# Side-chain swaps in a minibinder against a Cyanophyceae nucleotidyltransferase domain

The starting design was a helical, 64-residue minibinder that rested mainly with its first and fourth helices against the target, a nucleotidyltransferase domain-containing protein from Cyanophyceae.

Starting binder: SDEDDYYFLLGLARRIAKYVPKEYAESLVRQARDAERSGVSLYEFFKENLSPDIFRQIQVYLEN

Target: MLKTATLTAECLQNMTDTIVSEVDPDKVILFGSHARGEANQQSDVDLLVVTTQPFGPQNSRRGMAARLGRSLSRFLIPTDILLYTTEEVEAWQGSRNHVITQAMKEGQVLYERSRSGQGSTASSLS

A model of the two together, with the target as the first chain:
Amino acid sequence: MLKTATLTAECLQNMTDTIVSEVDPDKVILFGSHARGEANQQSDVDLLVVTTQPFGPQNSRRGMAARLGRSLSRFLIPTDILLYTTEEVEAWQGSRNHVITQAMKEGQVLYERSRSGQGSTASSLS
Amino acid sequence: SDEDDYYFLLGLARRIAKYVPKEYAESLVRQARDAERSGVSLYEFFKENLSPDIFRQIQVYLEN
Repeated sequence: MLKTATLTAECLQNMTDTIVSEVDPDKVILFGSHARGEANQQSDVDLLVVTTQPFGPQNSRRGMAARLGRSLSRFLIPTDILLYTTEEVEAWQGSRNHVITQAMKEGQVLYERSRSGQGSTASSLS
Repeated sequence: SDEDDYYFLLGLARRIAKYVPKEYAESLVRQARDAERSGVSLYEFFKENLSPDIFRQIQVYLEN
């Protein structure tokens, strides 16, 4: 009967919580058509997941990507996950390779790791 | 596992589909899986079958 679920704010929050639980990332960023307000029923949810931990033999990107794909499938929304480290984001951000640059330019931050407590207004008070 | 491979490859197809038609991306990823089973790494397969610009976008997923 239903083909795919509609992306609601609650669904997006639940997806974000799942990603945080699986990856423990620095940031989760929504980009693409959903972030631009141009999405339709057939649009993928485009997410950039930024992590500090490097990938390697004991912590493979392929394995984490697979685990995220499996864990997010229950939401019944096609989701494109970009899984990059902070170092990779910094290295590629100005690159002609565009997808990270696009995500950082247009993205909406859904989650960001707390760095120093509740000082979210510190820059505005200075 | 076959399930892990499925989700990984599905993610690759969606990423490639940003640059080529979706059905083509899905077909290419299926061919990549077949090549891997025959002893050709995903790295080697996609390096030969994607433009350098597209390959660069997914290259990190193909390295150990």

In binder helix 1, Glu3, Asp4, Asp5, Tyr7 and Phe8 faced the target's arginine-rich helix around Arg62 and Arg70, while binder Arg15 and Lys18 reached an acidic patch around target Asp80. Helix 4 lay against target Arg61, Leu83, Tyr84, Trp92 and Asn97. All structures were generated by a model, and effects on binding were predicted from them rather than measured. Each step altered the parent, meaning the best binder up to that point.

## 1. Glu63 to Gln

Swapping Glu63 to Gln was predicted to be harmless, though no improvement. Neither residue kept a consistent contact with the target from this loop position, and the parent was retained.

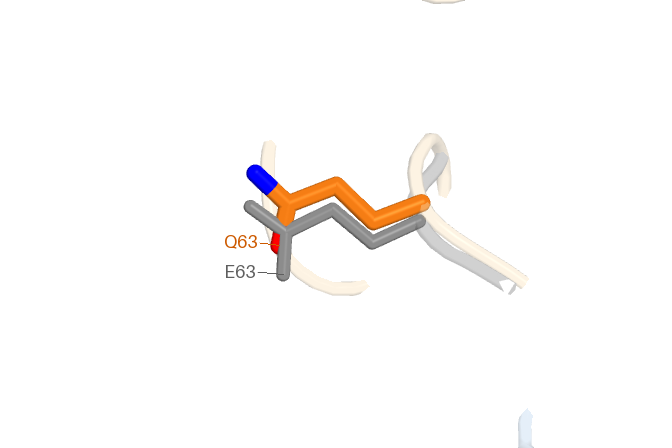
Glu63 to Gln, with the old side chain gray and the new one orange; target residues, otherwise blue, are too distant to appear. The close-ups each come from a single predicted structure, whose polar contacts are dashed; the discussion ignores those that don't recur across predictions.

## 2. Glu3 to Asp and Tyr7 to Gly

With Glu3 changed to Asp and Tyr7 to Gly, the design was predicted to bind far worse. Glu3 had touched target Arg70, and Tyr7 had covered target Ala66, Gly69, Arg70 and Ser73, hydrogen bonding to the serine. The variant could not be placed reliably. Losing the ring is a plausible cause, but the swaps were not separated.

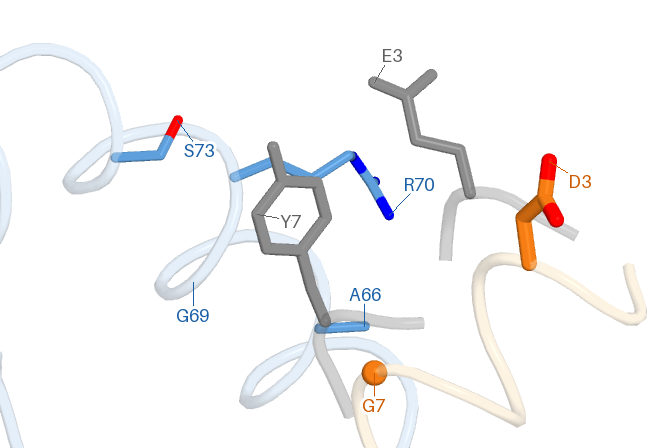
Glu3 to Asp and Tyr7 to Gly, with target Ala66, Gly69, Arg70 and Ser73.

## 3. Phe8 to Met

Changing Phe8 to Met decreased predicted affinity sharply. The ring had rested against target Arg62, and with methionine the binder's position became uncertain. A flat aromatic face may support that arginine better than a flexible chain.

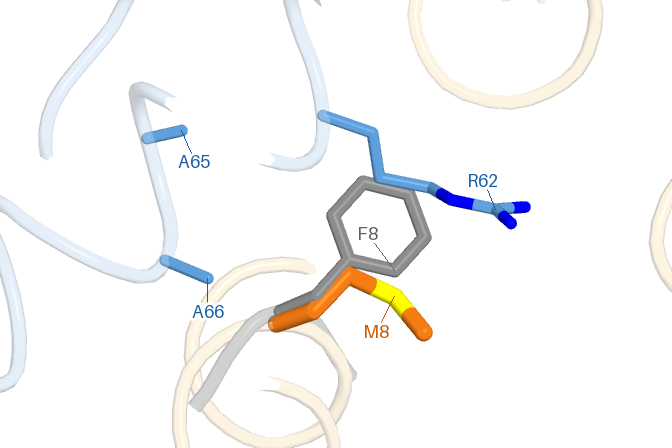
Phe8 to Met, with target Arg62, Ala65 and Ala66.

## 4. Tyr61 to Phe

The Tyr61 to Phe swap left predicted affinity about the same and was not kept. Tyrosine had contacted target Arg61, Ala65 and Leu83 and hydrogen bonded to the Leu83 backbone. Phenylalanine lacked that bond and lay against target Arg61, Leu82 and Tyr84. New contacts from binder Arg56 to target Arg96 and His98 may have helped compensate.

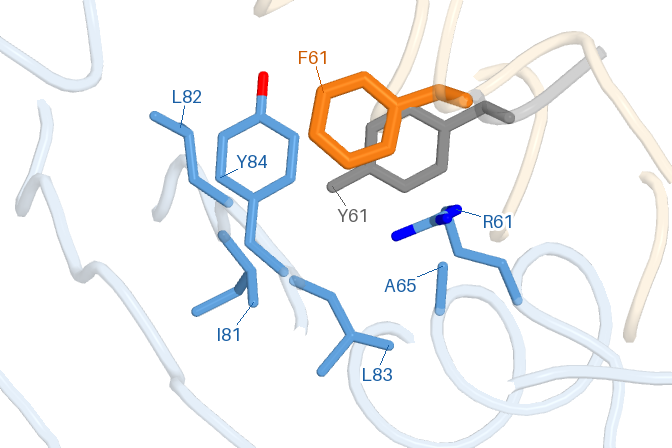
Tyr61 to Phe, with target Arg61, Ala65 and Ile81 through Tyr84.

## 5. Lys18 to Arg

Changing Lys18 to Arg was predicted to be helpful, and this design became the parent. Arginine preserved the salt bridges to target Asp46 and Asp80 and also reached target Phe31 and Val99. Its broader end apparently added packing while still matching the patch's negative charge.

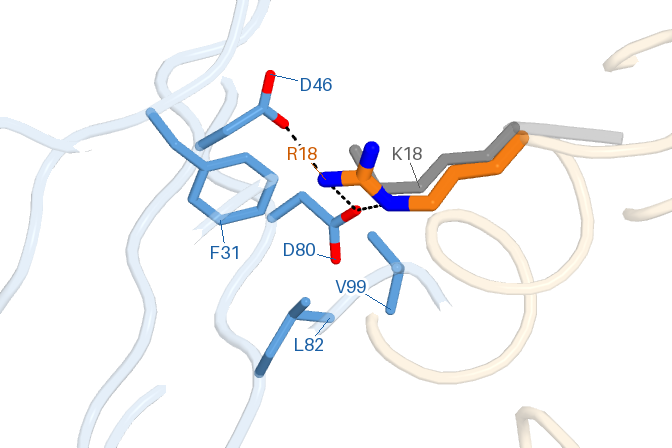
Lys18 to Arg, with target Phe31, Asp46, Asp80 and Val99.

## 6. Tyr7 to Gln

Swapping Tyr7 to Gln made the design much less likely to bind, by the model. Glutamine still touched target Ala66 and Arg70 but lost Gly69 and Ser73, including the hydrogen bond. The small residues on this face of the target helix probably leave room that a broad ring fills better.

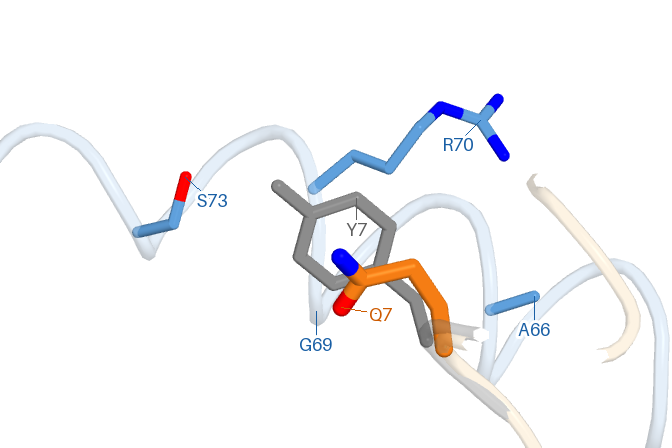
Tyr7 to Gln, with target Ala66, Gly69, Arg70 and Ser73.

## 7. Val60 to Pro and Tyr61 to Phe

Together, Val60 to Pro and Tyr61 to Phe decreased predicted affinity. Proline kept valine's contacts with target Arg61 and Tyr84, while phenylalanine again traded the bond to target Leu83 for wider packing. Since Phe61 alone had been neutral in the earlier parent, proline may have strained helix 4, although the contacts did not show this.

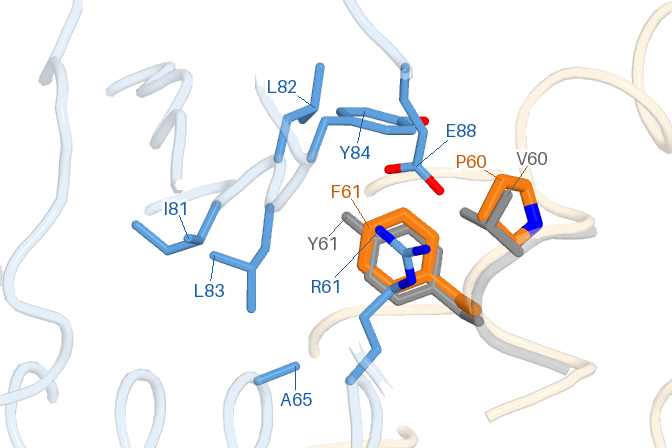
Val60 to Pro and Tyr61 to Phe, with target Arg61, Leu82, Leu83 and Tyr84.

## 8. Tyr7 to Leu

The Tyr7 to Leu swap was predicted to be very harmful. Where tyrosine had stretched from target Ala66 to Ser73, leucine yielded no dependable binding arrangement. Hydrophobicity alone seemed insufficient without tyrosine's shape or hydroxyl.

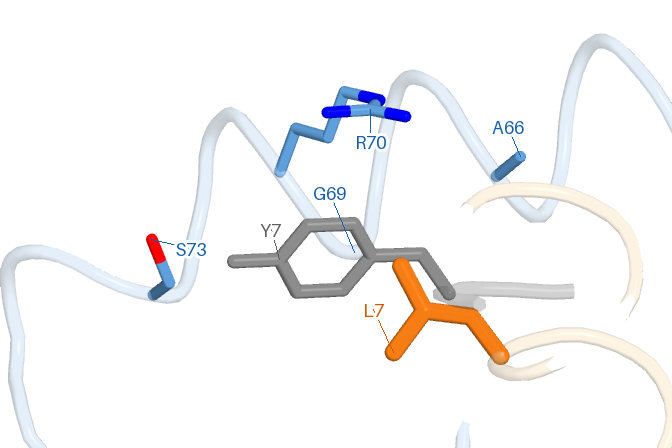
Tyr7 to Leu, with target Ala66, Gly69, Arg70 and Ser73.

## 9. Tyr19 to Asn

With Tyr19 changed to Asn, the design was predicted to bind worse. Tyrosine had only grazed target Val99, and asparagine made no lasting contact. Binder Arg15 also lost its packing against target Leu82, suggesting that the ring helped position its neighbours.

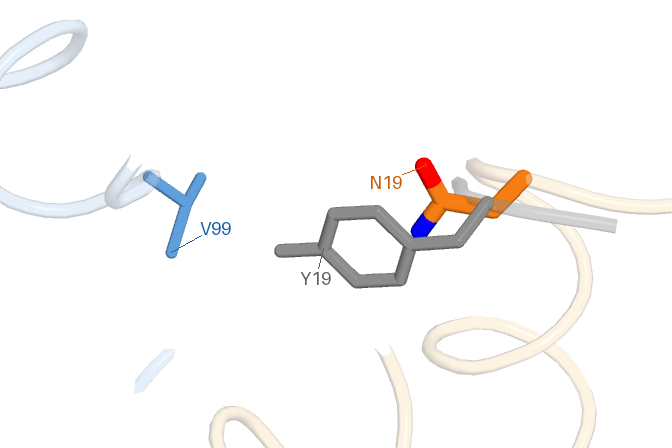
Tyr19 to Asn, with target Val99.

## 10. Arg56 to Phe and Gln57 to Thr

Combining Arg56 to Phe with Gln57 to Thr was predicted to be harmful. Position 56 lost its contact with target Trp92. Thr57 kept a main-chain bond to target Tyr84 but gave up glutamine's packing against target His98 and its bonds to the Asn97 and Val99 backbone. Either swap could have loosened the hold on this region.

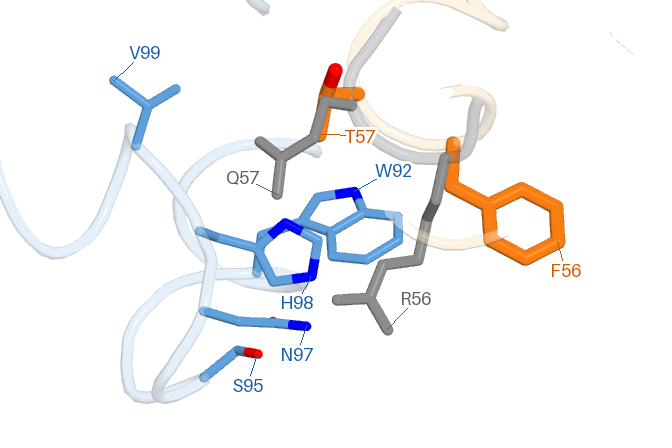
Arg56 to Phe and Gln57 to Thr, with target Trp92, Asn97, His98 and Val99.

## 11. Arg14 to Asp and Gln57 to Tyr

Swapping Arg14 to Asp and Gln57 to Tyr greatly decreased predicted affinity. Arg14 had hydrogen bonded to the backbone of target Thr79, whereas aspartate placed a negative charge near target Asp44. Tyr57 lost the contacts with target Asn97, His98 and Val99. Repulsion and lost hydrogen bonds may both have contributed.

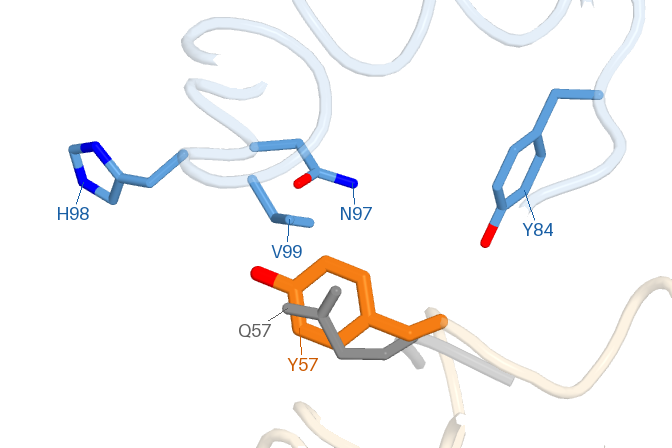
Gln57 to Tyr, with target Tyr84, Asn97, His98 and Val99.

## 12. Gln57 to Ile

The Gln57 to Ile variant was predicted to bind far worse. Isoleucine maintained the contacts with target Tyr84 and His98, but its nonpolar side chain could not bond to the backbone of Asn97 or Val99. This single swap pointed to glutamine's amide as the important feature.

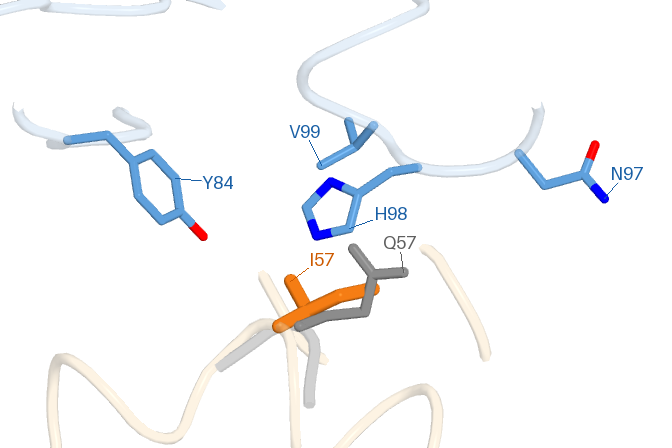
Gln57 to Ile, with target Tyr84, Asn97, His98 and Val99.

## 13. Asp4 to Arg and Tyr7 to Arg

Changing both Asp4 and Tyr7 to Arg made binding much less likely, by the model. Both original residues had touched target Ala66, with Tyr7 extending to Ser73, and the variant had no trustworthy placement. Added positive charge near target Arg70 may have compounded the loss of the ring.

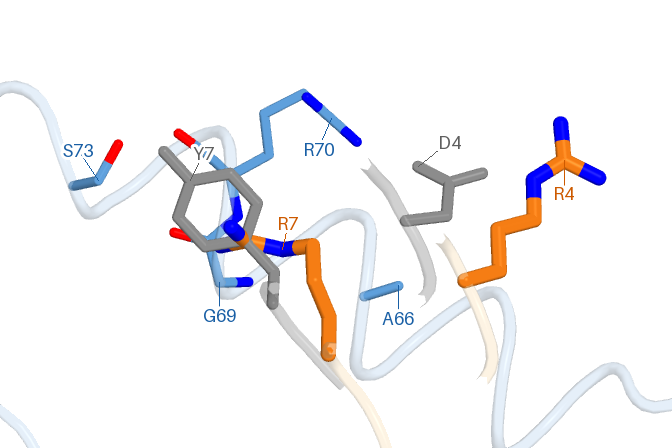
Asp4 to Arg and Tyr7 to Arg, with target Ala66, Gly69, Arg70 and Ser73.

## 14. Glu36 to Gln

When Glu36 was swapped to Gln, predicted affinity decreased. This helix 2 glutamate had formed a salt bridge with target Arg62, which glutamine merely brushed. The side chains are similar in size, so the missing charge was the likely cause.

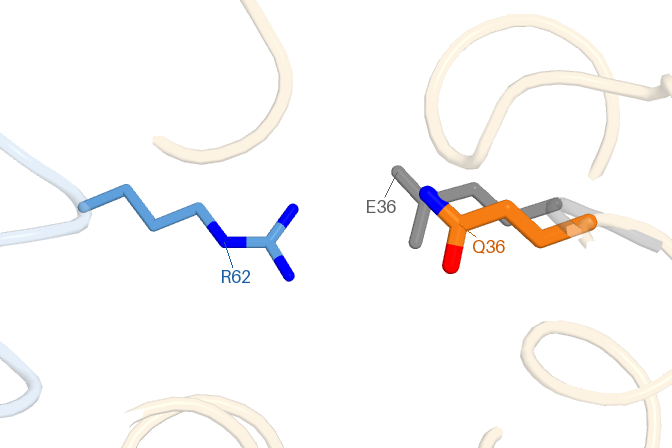
Glu36 to Gln, with target Arg62.

## 15. Tyr61 to Gln and Glu63 to Gln

The design carrying Tyr61 to Gln and Glu63 to Gln was predicted to bind better and became the parent. Gln61 preserved the bond to the target Leu83 backbone while its packing moved from target Arg61 to Leu82 and Tyr84. The previously uninvolved position 63 bonded through its main chain to target Arg61, and binder Arg56 gained hydrogen bonds with target Arg96, Asn97 and His98.

A slimmer polar residue at position 61 may have let helix 4 settle more favorably. Gln63 alone had been neutral in the starting design, but its share here was not isolated. Meanwhile, binder Arg18 lost contact with target Phe31.

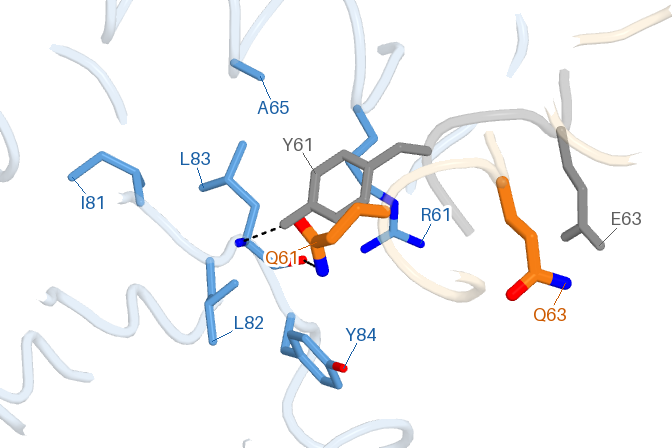
Tyr61 to Gln and Glu63 to Gln, with target Arg61, Leu82, Leu83 and Tyr84.

## 16. Arg18 to Lys

Returning Arg18 to Lys increased predicted affinity, and the swap was kept. In this parent, arginine had paired with target Asp46 and Asp80 without its earlier packing. Lysine held those salt bridges, paired with target Asp44 as well, and rested against Asp80. Taken with step 5, this suggested that the better basic residue depended on how the rest of the binder sat.

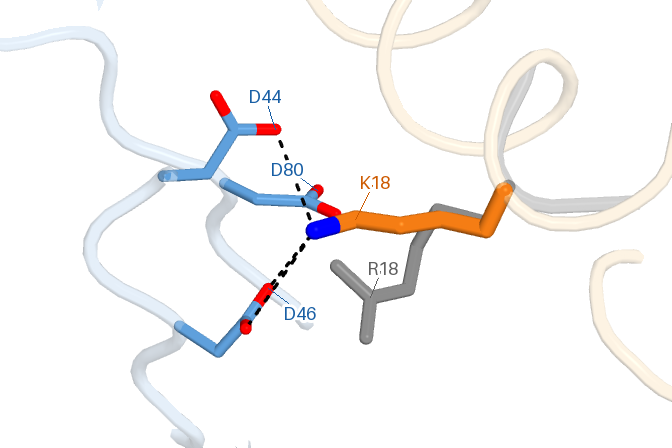
Arg18 to Lys, with target Asp44, Asp46 and Asp80.

## The resulting design

The best design came from step 16: SDEDDYYFLLGLARRIAKYVPKEYAESLVRQARDAERSGVSLYEFFKENLSPDIFRQIQVQLQN

It differed from the start only by Tyr61 to Gln and Glu63 to Gln, yet was predicted to bind far better, with a confidently modelled interface.

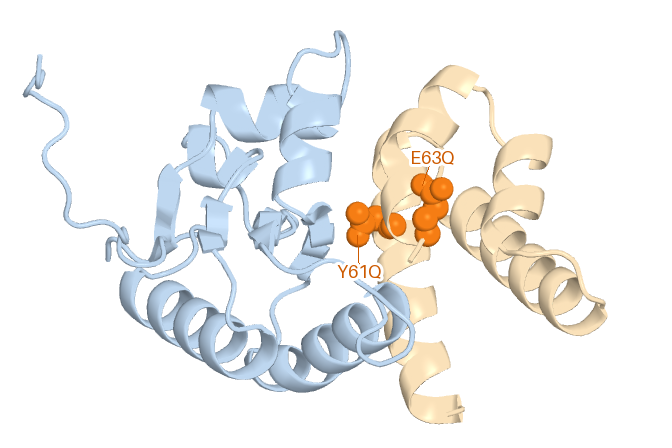
The final complex, with the target pale blue, the binder pale orange and the changed side chains, Gln61 and Gln63, as orange spheres.

## What the target asks of a binder

Against the target's basic helix, the predictions favored tyrosine at binder position 7, phenylalanine at 8 and a negative charge at 36. The target's acidic patch was met by binder Arg15 and a basic residue at 18, preferably lysine in the final setting, with Tyr19 retained alongside. At the binder's C-terminal end, the predictions favored polar side chains that bond to the target backbone, namely Arg56, Gln57 and Gln61, the last in combination with Gln63.

They most strongly disfavored removing the rings at binder positions 7 and 8 or the amide at 57. Paired swaps also suggested, less conclusively, avoiding proline at 60 and charges that match those of the nearby target surface.